# Editing a minibinder against a DUF3310 domain-containing protein

The target is a DUF3310 domain-containing protein.

Target sequence: MSVLDVQHGGDHYKGEALQPWEIINANKLDFYEGNALKYLLRHKSKNGAEDIDKAIHYLEAIKEFRYGK

Starting binder sequence: DKKKEYKKKAKKHKDDFKKLKKEAKSASTKSEKKEALKNAIKLFSKFGLKYLADGAEEFLNNSDKKSPEDVKKALEVFLEELEDEYEDLLELQ

Co-folded model of the target and the binder:
């Protein structure tokens, strides 16, 4: 696991944190992907496990609607 | 800082958000619910919430084939996510 993490060129943080909607827009994520990412990015600073539950909900929606699972 | 700018934007559109919530709550027909969704799309765009605006627009474009109940459920989902983003922008920490 650690080798792939080092491979990404993310060894330097810029000077400013990106808001979730900026990341969502830049990567052109859709409604379900964007909401899942938003809740994943903020659970530690916001609602904890409740945000994780919401992220899982949107990921499950992707599986169901896009992949029939 | 950027948080202050986003908070000022949210305050500027506070009345628009309240008006949308009232419109959605009072919308009883499929047509009225679709109109509320159009107004939500405009507000998503004003906040730079493209993924919400695009998601709502895609649903709206396919809504003629959806039941009134499906339209109602979709409106509720989009408004819930808008309210969540709006509260974050207002810093209701």
């Amino acid at each position: 696991m650690s080798v792939l993490d080092v491979q990404h060129g993310g060894d330097h943080y810029k000077g400013e944190a990106l808001q979730p909607w900026e990341i969502i827009n830049a990567n052109k994520l859709d409604f379900y992907e964007g909401n899942a990412l938003k809740y994943l990015l903020r659970h530690k600073s916001k609602n904890g496990a409740e945000d994780i539950d919401k992220a899982i909900h949107y990921l499950e929606a992707i599986k169901e609607f896009r992949y029939g699972k | 800082d950027k948080k202050k700018e986003y908070k000022k934007k949210a305050k500027k559109h506070k009345d628009d958000f309240k008006k949308l919530k009232k419109e959605a709550k009072s919308a009883s027909t499929k047509s009225e619910k679709k109109e509320a969704l159009k107004n939500a799309i405009k507000l998503f765009s004003k906040f730079g919430l493209k993924y919400l605006a695009d998601g709502a627009e895609e649903f709206l474009n396919n809504s003629d084939k959806k039941s009134p109940e499906d339209v109602k459920k979709a409106l509720e989902v989009f408004l819930e996510e808008l309210e969540d983003e709006y509260e974050d922008l207002l810093e209701l920490q």

Nothing here was tested at the bench: every structure and every effect on binding is a model's prediction.

## 1. Y6F/E85M

Q: Which better describes the Y6F/E85M mutant: a stronger predicted binder than the starting design, or a weaker one?

A: Neither; it is predicted to bind about equally. The edits remove a hydroxyl from the binder's first helix and a negative charge from its fourth. Neither design settles into a reliable position on the target, so there are no contacts to compare. The starting design remains the incumbent.

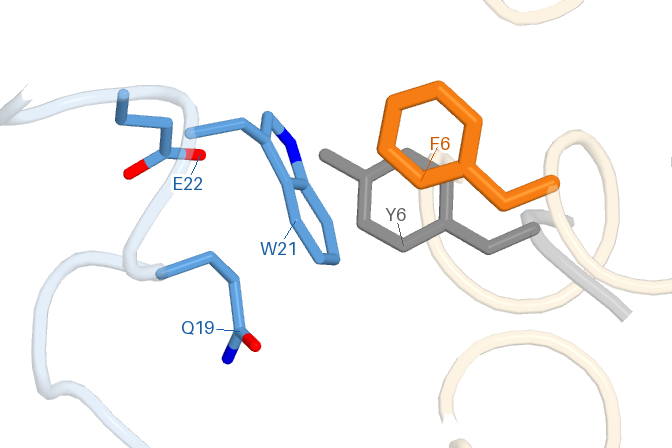
Y6F with target Q19, W21 and E22; close-ups show the old side chain in gray, the new one in orange and target residues in blue. In every panel, a dashed line is a polar contact in that particular model; the text goes by what most predictions agree on, which may be fewer bonds.

## 2. D88G

Q: Is D88G expected to be a help, a hindrance, or neither?

A: Neither, really. Glycine removes an acidic side chain from helix 4 and allows more backbone flexibility. With the binder's placement still uncertain, this says little about what the position needs. The edit is dropped.

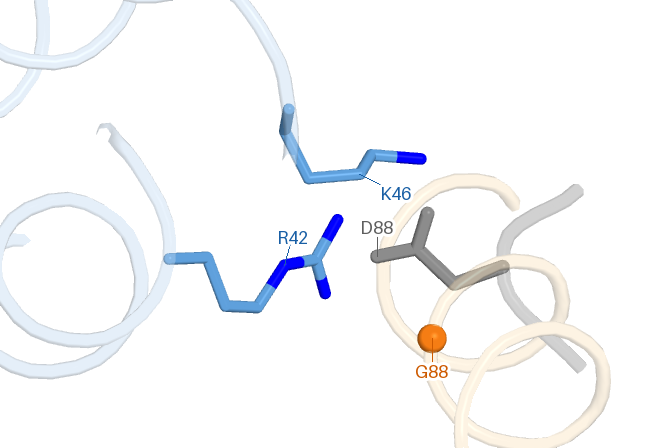
D88G with target R42 and K46.

## 3. K50D

Q: What's the predicted binding verdict on K50D?

A: Indifferent: no real change. Reversing this charge in helix 3 leaves the binder without a convincing way to dock, and the incumbent stays.

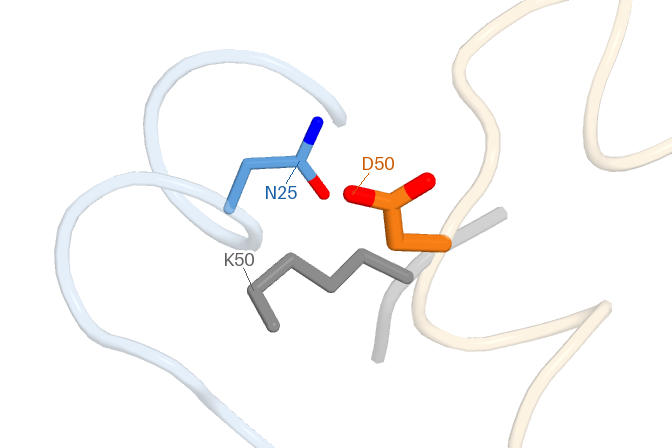
K50D with target N25.

## 4. Y51Q/G55S

Q: Does Y51Q/G55S disrupt the binder's modelled association with the target?

A: Yes, association is predicted to suffer. Helix 3 trades an aromatic ring for a polar amide and gains a small hydroxyl side chain. Losing the ring could cost useful packing surface, but neither design docks reliably and the edits come together, so the cause is unclear. Both are dropped.

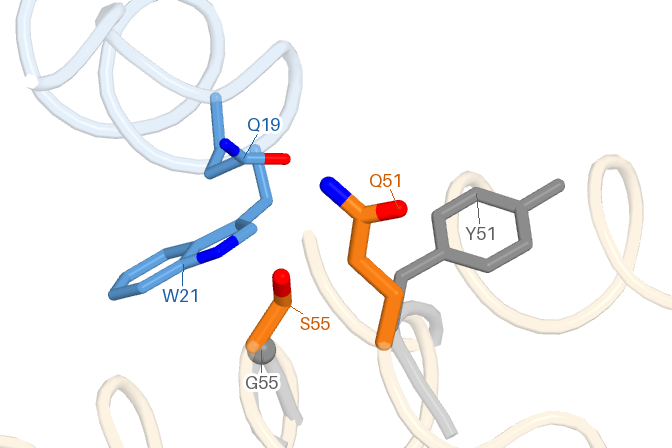
Y51Q/G55S with target Q19 and W21, the old binder laid onto the new pose.

## 5. K30L/D54E

Q: Does K30L/D54E tend to improve or spoil predicted binding?

A: It seems to do neither. A lysine in the binder's helix 2 becomes hydrophobic, and an acid in helix 3 grows by one carbon. No dependable interface emerges, so the starting design stays.

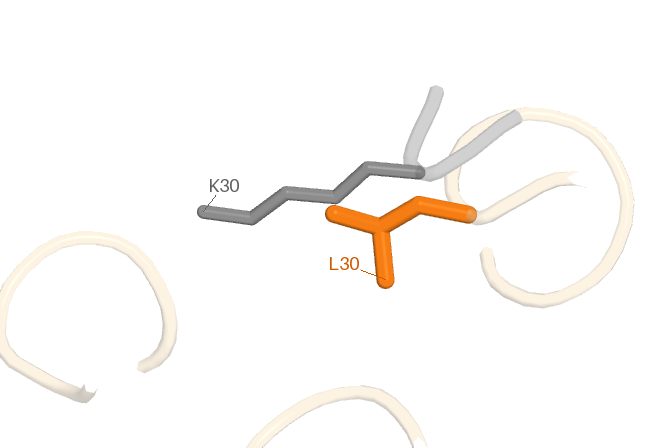
K30L, with the old binder laid onto the new pose and no target residue close enough to draw.

## 6. E85D

Q: Is the E85D mutant a stronger predicted binder than the incumbent, or a weaker one?

A: A stronger one. The binder now takes up a well-defined position, with D85 in helix 4 forming a salt bridge to target K38. Glutamate carries the same charge, so the advantage probably lies in geometry: the shorter aspartate may hold its carboxylate where it fits. This mutant becomes the incumbent.

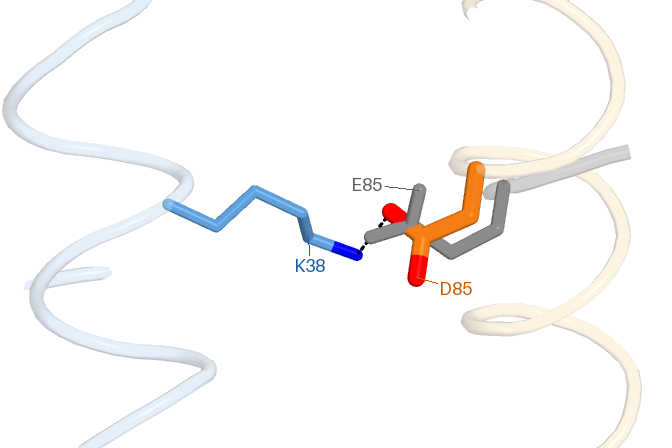
E85D with target K38.

## 7. D1L

Q: What's the forecast for D1L: a help, a hindrance, or neither?

A: Neither is expected. The binder's first residue lies ahead of helix 1 and makes no lasting contact as either aspartate or leucine. Binder Y6 picks up a hydrogen bond to target W21, without noticeable benefit. The edit is not kept.

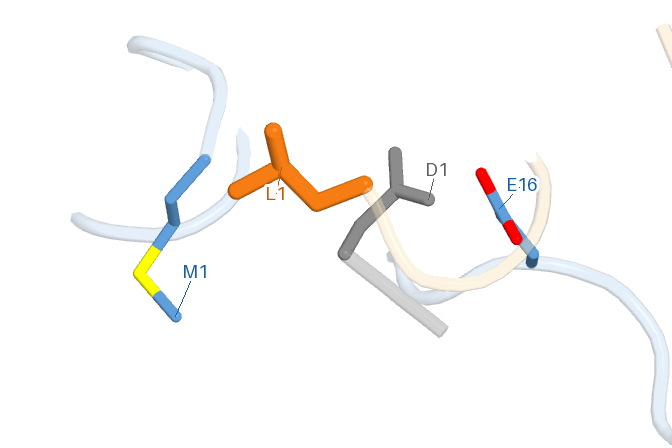
D1L with target M1 and E16.

## 8. K2R

Q: What's the computed binding verdict on K2R?

A: Favorable: stronger predicted binding. Binder K2, in helix 1, forms a salt bridge with target E22. Arginine keeps that pairing, packs against E22 and also forms a salt bridge with target E16. Its broad, positively charged guanidinium group plausibly suits this acidic patch. K2R joins E85D in the incumbent.

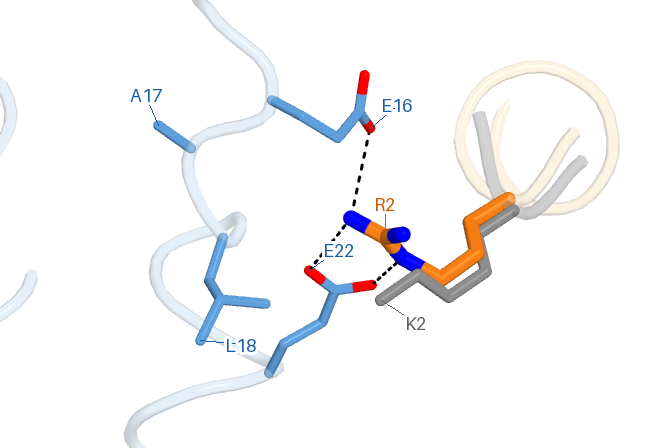
K2R with target E16, A17, L18 and E22.

## 9. E87A

Q: Does E87A disrupt the predicted association?

A: No, it is essentially unaffected. Alanine gives up the salt bridge from binder E87, in helix 4, to target K46. Elsewhere, binder R2 loses its pairing with target E16, while binder K3 packs against E16 and binder D1 brings a like charge near it. The E87 bridge appears dispensable, but the incumbent stays.

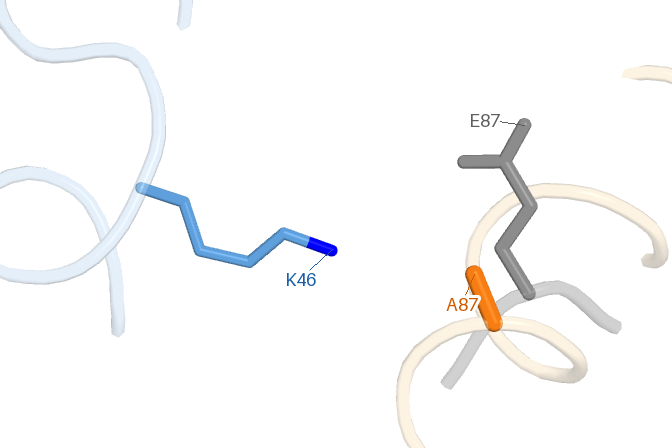
E87A with target K46.

## 10. R2Y

Q: Is R2Y expected to improve or spoil binding?

A: It is predicted to spoil it badly. Binder R2 pairs with target E16 and E22, whereas the uncharged tyrosine only grazes E22. Binder Y6 also loses its hydrogen bond and packing with E22, and binder D88 no longer rests against target W21. A positive side chain here may help seat the surrounding interface. R2 stays.

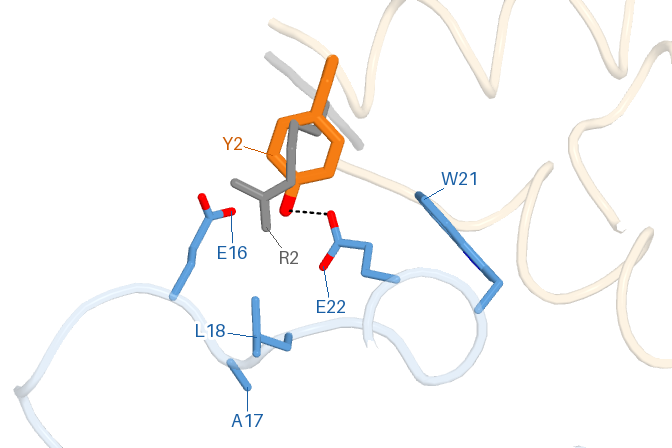
R2Y with target E16, A17, L18, W21 and E22.

## 11. Y6M

Q: Does the Y6M mutant come out as a stronger predicted binder or a weaker one?

A: Neither; the two are computed to bind comparably. Binder Y6, in helix 1, lies against target W21 and E22 and hydrogen-bonds to both. Methionine keeps only the W21 packing, and binder L49 and D88 lose theirs. The tolerance suggests that hydrophobic contact with W21 is enough here, without the hydrogen bonds. The incumbent keeps Y6.

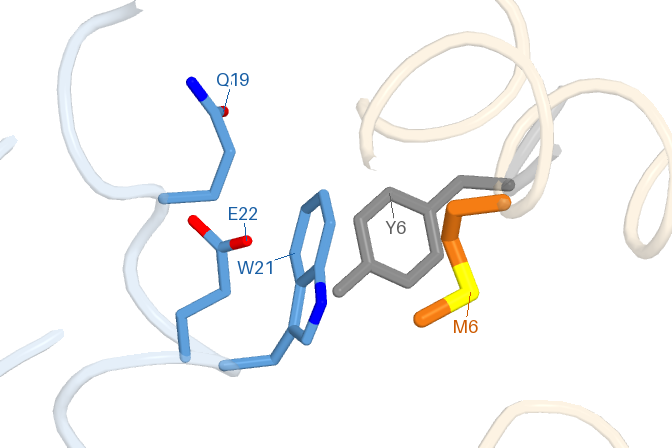
Y6M with target Q19, W21 and E22.

## 12. R2N/Y6P/L52E/F78W

Q: Taken together, is R2N/Y6P/L52E/F78W a predicted help, a hindrance, or neither?

A: A large hindrance, and the binder no longer docks reliably. R2N removes the charge facing target E16 and E22, while Y6P puts a helix-breaking proline beside target W21. Binder L52 in helix 3 and F78 in helix 4 both sat against target F31; one becomes charged and the other bulkier. Any of these could hurt, and none is kept.

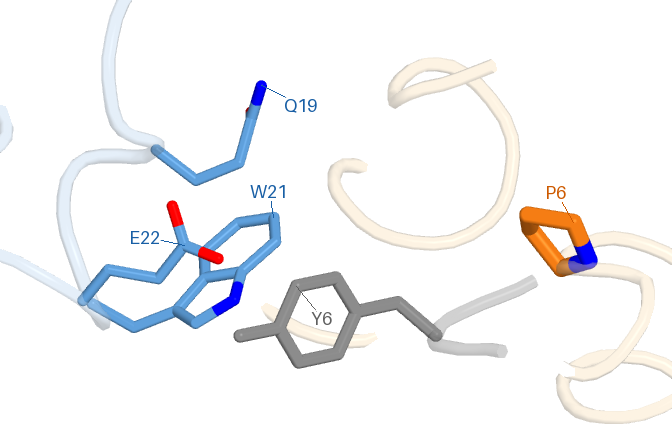
Y6P with target Q19, W21 and E22, the mutant laid onto the earlier design's pose.

## 13. E81Y

Q: What's the model's binding verdict on E81Y?

A: Very unfavorable: much weaker predicted binding. Binder E81, in helix 4, nestles among target F31, N35, Y39 and Y58, forms a salt bridge with K38 and hydrogen-bonds to both tyrosines. With tyrosine in its place, the binder has no dependable pose. The site seems to need a carboxylate and may lack room for a ring. E81 stays.

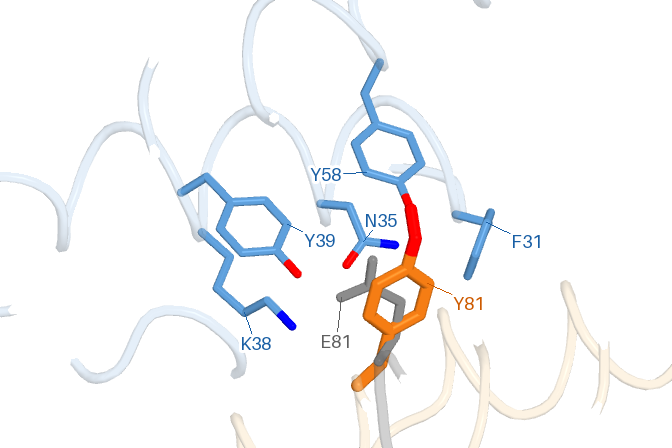
E81Y with target F31, N35, K38, Y39 and Y58.

## 14. L49P/E81K

Q: Does L49P/E81K disrupt association in the model?

A: Yes, severely, and the predicted docking becomes unreliable. Proline constrains the binder loop where L49 rested on target W21. Lysine at binder position 81 would face target K38 with a like charge. Repulsion fits the previous result's suggestion that an acid belongs there, though the proline may share the blame. Both edits are discarded.

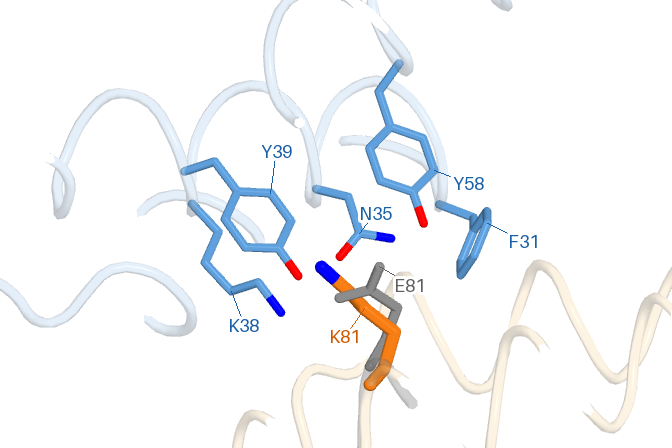
E81K with target F31, N35, K38, Y39 and Y58, the mutant laid onto the earlier design's pose.

## 15. E80G/L89M

Q: Does E80G/L89M tend to improve or spoil computed binding?

A: It tends to improve it. Both edits are in helix 4. Glycine gives up binder E80's salt bridge to target K54, and binder E87 loses its bridge to target K46. M89 lies against target W21, as L89 did. Flexible methionine might fit the ring better, but the contacts do not explain the gain or show which edit causes it. Both enter the incumbent.

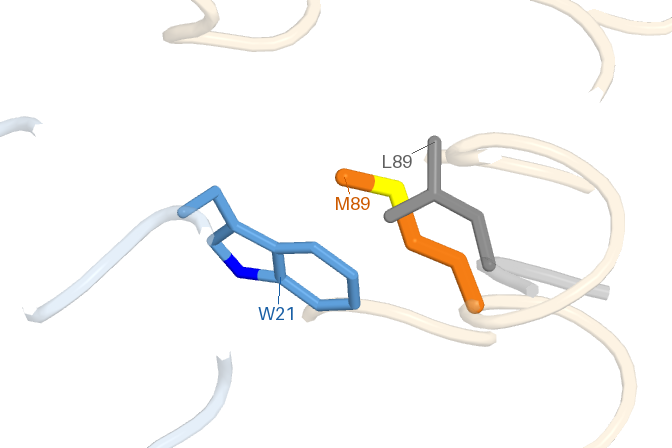
L89M with target W21.

## 16. D1S/R2K/K50D/D54N

Q: Which better describes D1S/R2K/K50D/D54N: a stronger predicted binder than the incumbent, or a weaker one?

A: A stronger one. Binder position 2 returns to lysine, which packs against target E22 but lacks arginine's salt bridges. Positions 1 and 54 make no lasting contact before or after, and position 50 still only brushes target N25.

The gains appear in helix 4: binder D84 now lies against target Y39, and binder D85 packs against and hydrogen-bonds to target W21. Binder Y6 loses its hydrogen bonds to W21 and E22. The binder may be seated slightly differently, though no single edit can take the credit. All four are carried forward.

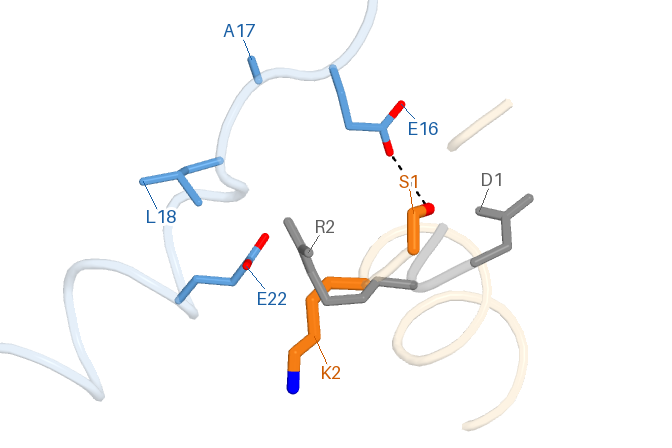
R2K and D1S with target E16, A17, L18 and E22.

## 17. L92W

Q: Is L92W a help, a hindrance, or neither for predicted binding?

A: A hindrance. Binder L92, in the tail after helix 4, lightly touches target Q19 and W21. Tryptophan packs against Q19, while binder Y6 loses that contact and binder D85 loses its hydrogen bond to W21. Binder K2 trades packing on target E22 for a salt bridge, and Y6 regains its hydrogen bonds. The large ring may unsettle a better arrangement, so L92 stays.

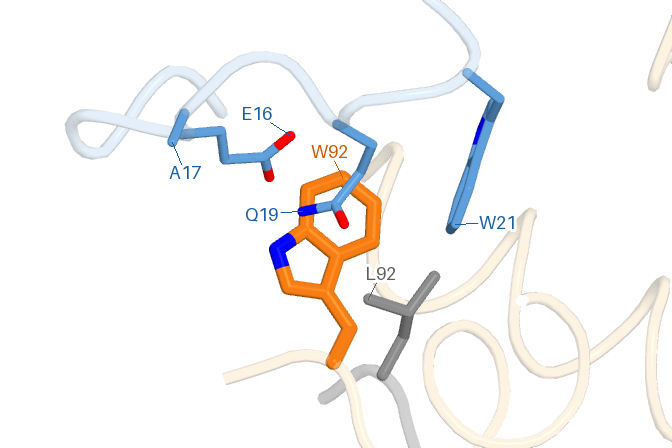
L92W with target E16, A17, Q19 and W21.

## 18. D85M

Q: What's the expected binding verdict on D85M?

A: Strongly unfavorable: far weaker predicted binding. Methionine packs against target W21 and K38, but cannot reproduce binder D85's hydrogen bond to the former or salt bridge to the latter. Binder D88 also slips off W21, and new contacts from binder K2, Y6 and L92 do not compensate. Together with E85D, this suggests that the position needs both negative charge and short reach. D85 stays.

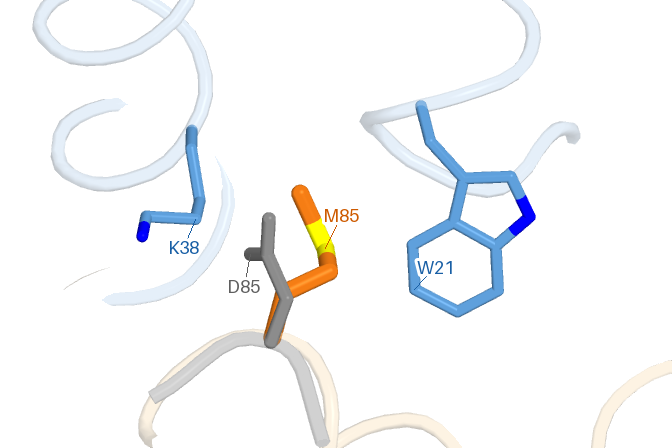
D85M with target W21 and K38.

## 19. K2Y/K3S/E81D/D88I

Q: Does K2Y/K3S/E81D/D88I disrupt the modelled association?

A: Yes, it is predicted to be heavily disrupted. In helix 1, binder Y2 only skims target E22, and S3 loses lysine's faint touch on target Q19. In helix 4, binder D81 still pairs with target K38 and hydrogen-bonds to N35 and Y39, but loses glutamate's contacts with F31 and Y58. Binder I88 packs against target W21 and R42, without aspartate's salt bridges to R42 and K46.

Binder V77 also leaves target F31, and binder D84 loses its bridge to K38, despite some new polar contacts elsewhere. Tyrosine at position 2 was costly alone in an earlier design, but the blame here cannot be divided. The incumbent stays.

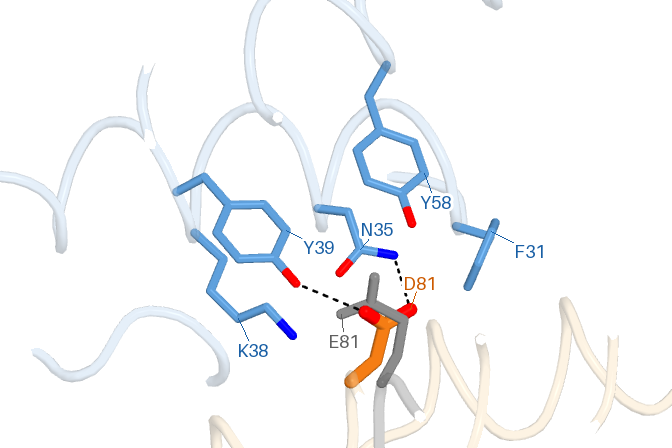
E81D with target F31, N35, K38, Y39 and Y58.

## The best design and what the target wants

The best design is mutant 16, which differs from the start by D1S/K50D/D54N/E80G/E85D/L89M. It is predicted to bind far better than the starting design, with a well-defined interface.

Final binder sequence: SKKKEYKKKAKKHKDDFKKLKKEAKSASTKSEKKEALKNAIKLFSKFGLDYLANGAEEFLNNSDKKSPEDVKKALEVFLGELEDDYEDMLELQ

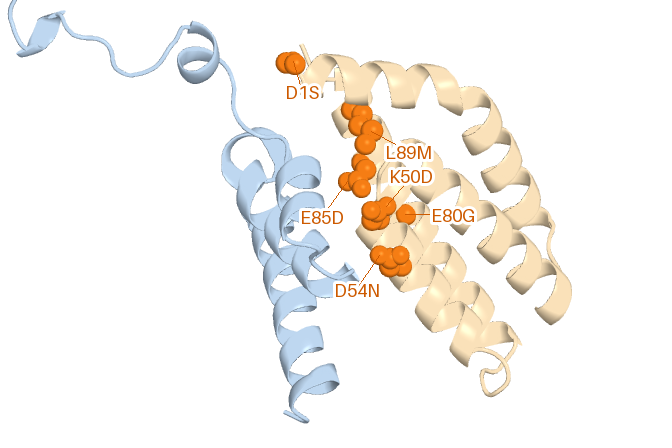
The whole final complex, with the target in pale blue, the binder in pale orange and side chains that differ from the start as orange spheres.

Above all, the predictions favor an acidic face on binder helix 4. Binder E81, D84 and D85 pair with target K38, D84 also reaches R42, and D88 pairs with R42 and K46. Length appears to matter as well as charge: glutamate at binder position 81 reaches target Y39 and Y58, while position 85 does best with the shorter aspartate.

Around those charges, the modelled interface uses hydrophobic side chains to cover the target's aromatic rings. Binder Y6, L49 and M89 lie against target W21, with methionine tolerated at position 6. Binder Y51, L52, V77 and F78 gather around target F31, although none was edited alone. Binder G48 adds a backbone hydrogen bond to target N25. At binder position 2, the predictions favor lysine or arginine beside target E22.

They argue against tyrosine at binder positions 2 and 81, methionine at 85 and tryptophan at 92. Prolines at the interface and lysine at 81 also look risky, though they appear only alongside other edits. The salt bridges from binder positions 80 and 87 seem expendable, so the predictions favor protecting the fit of E81 and D85 over simply adding charge pairs.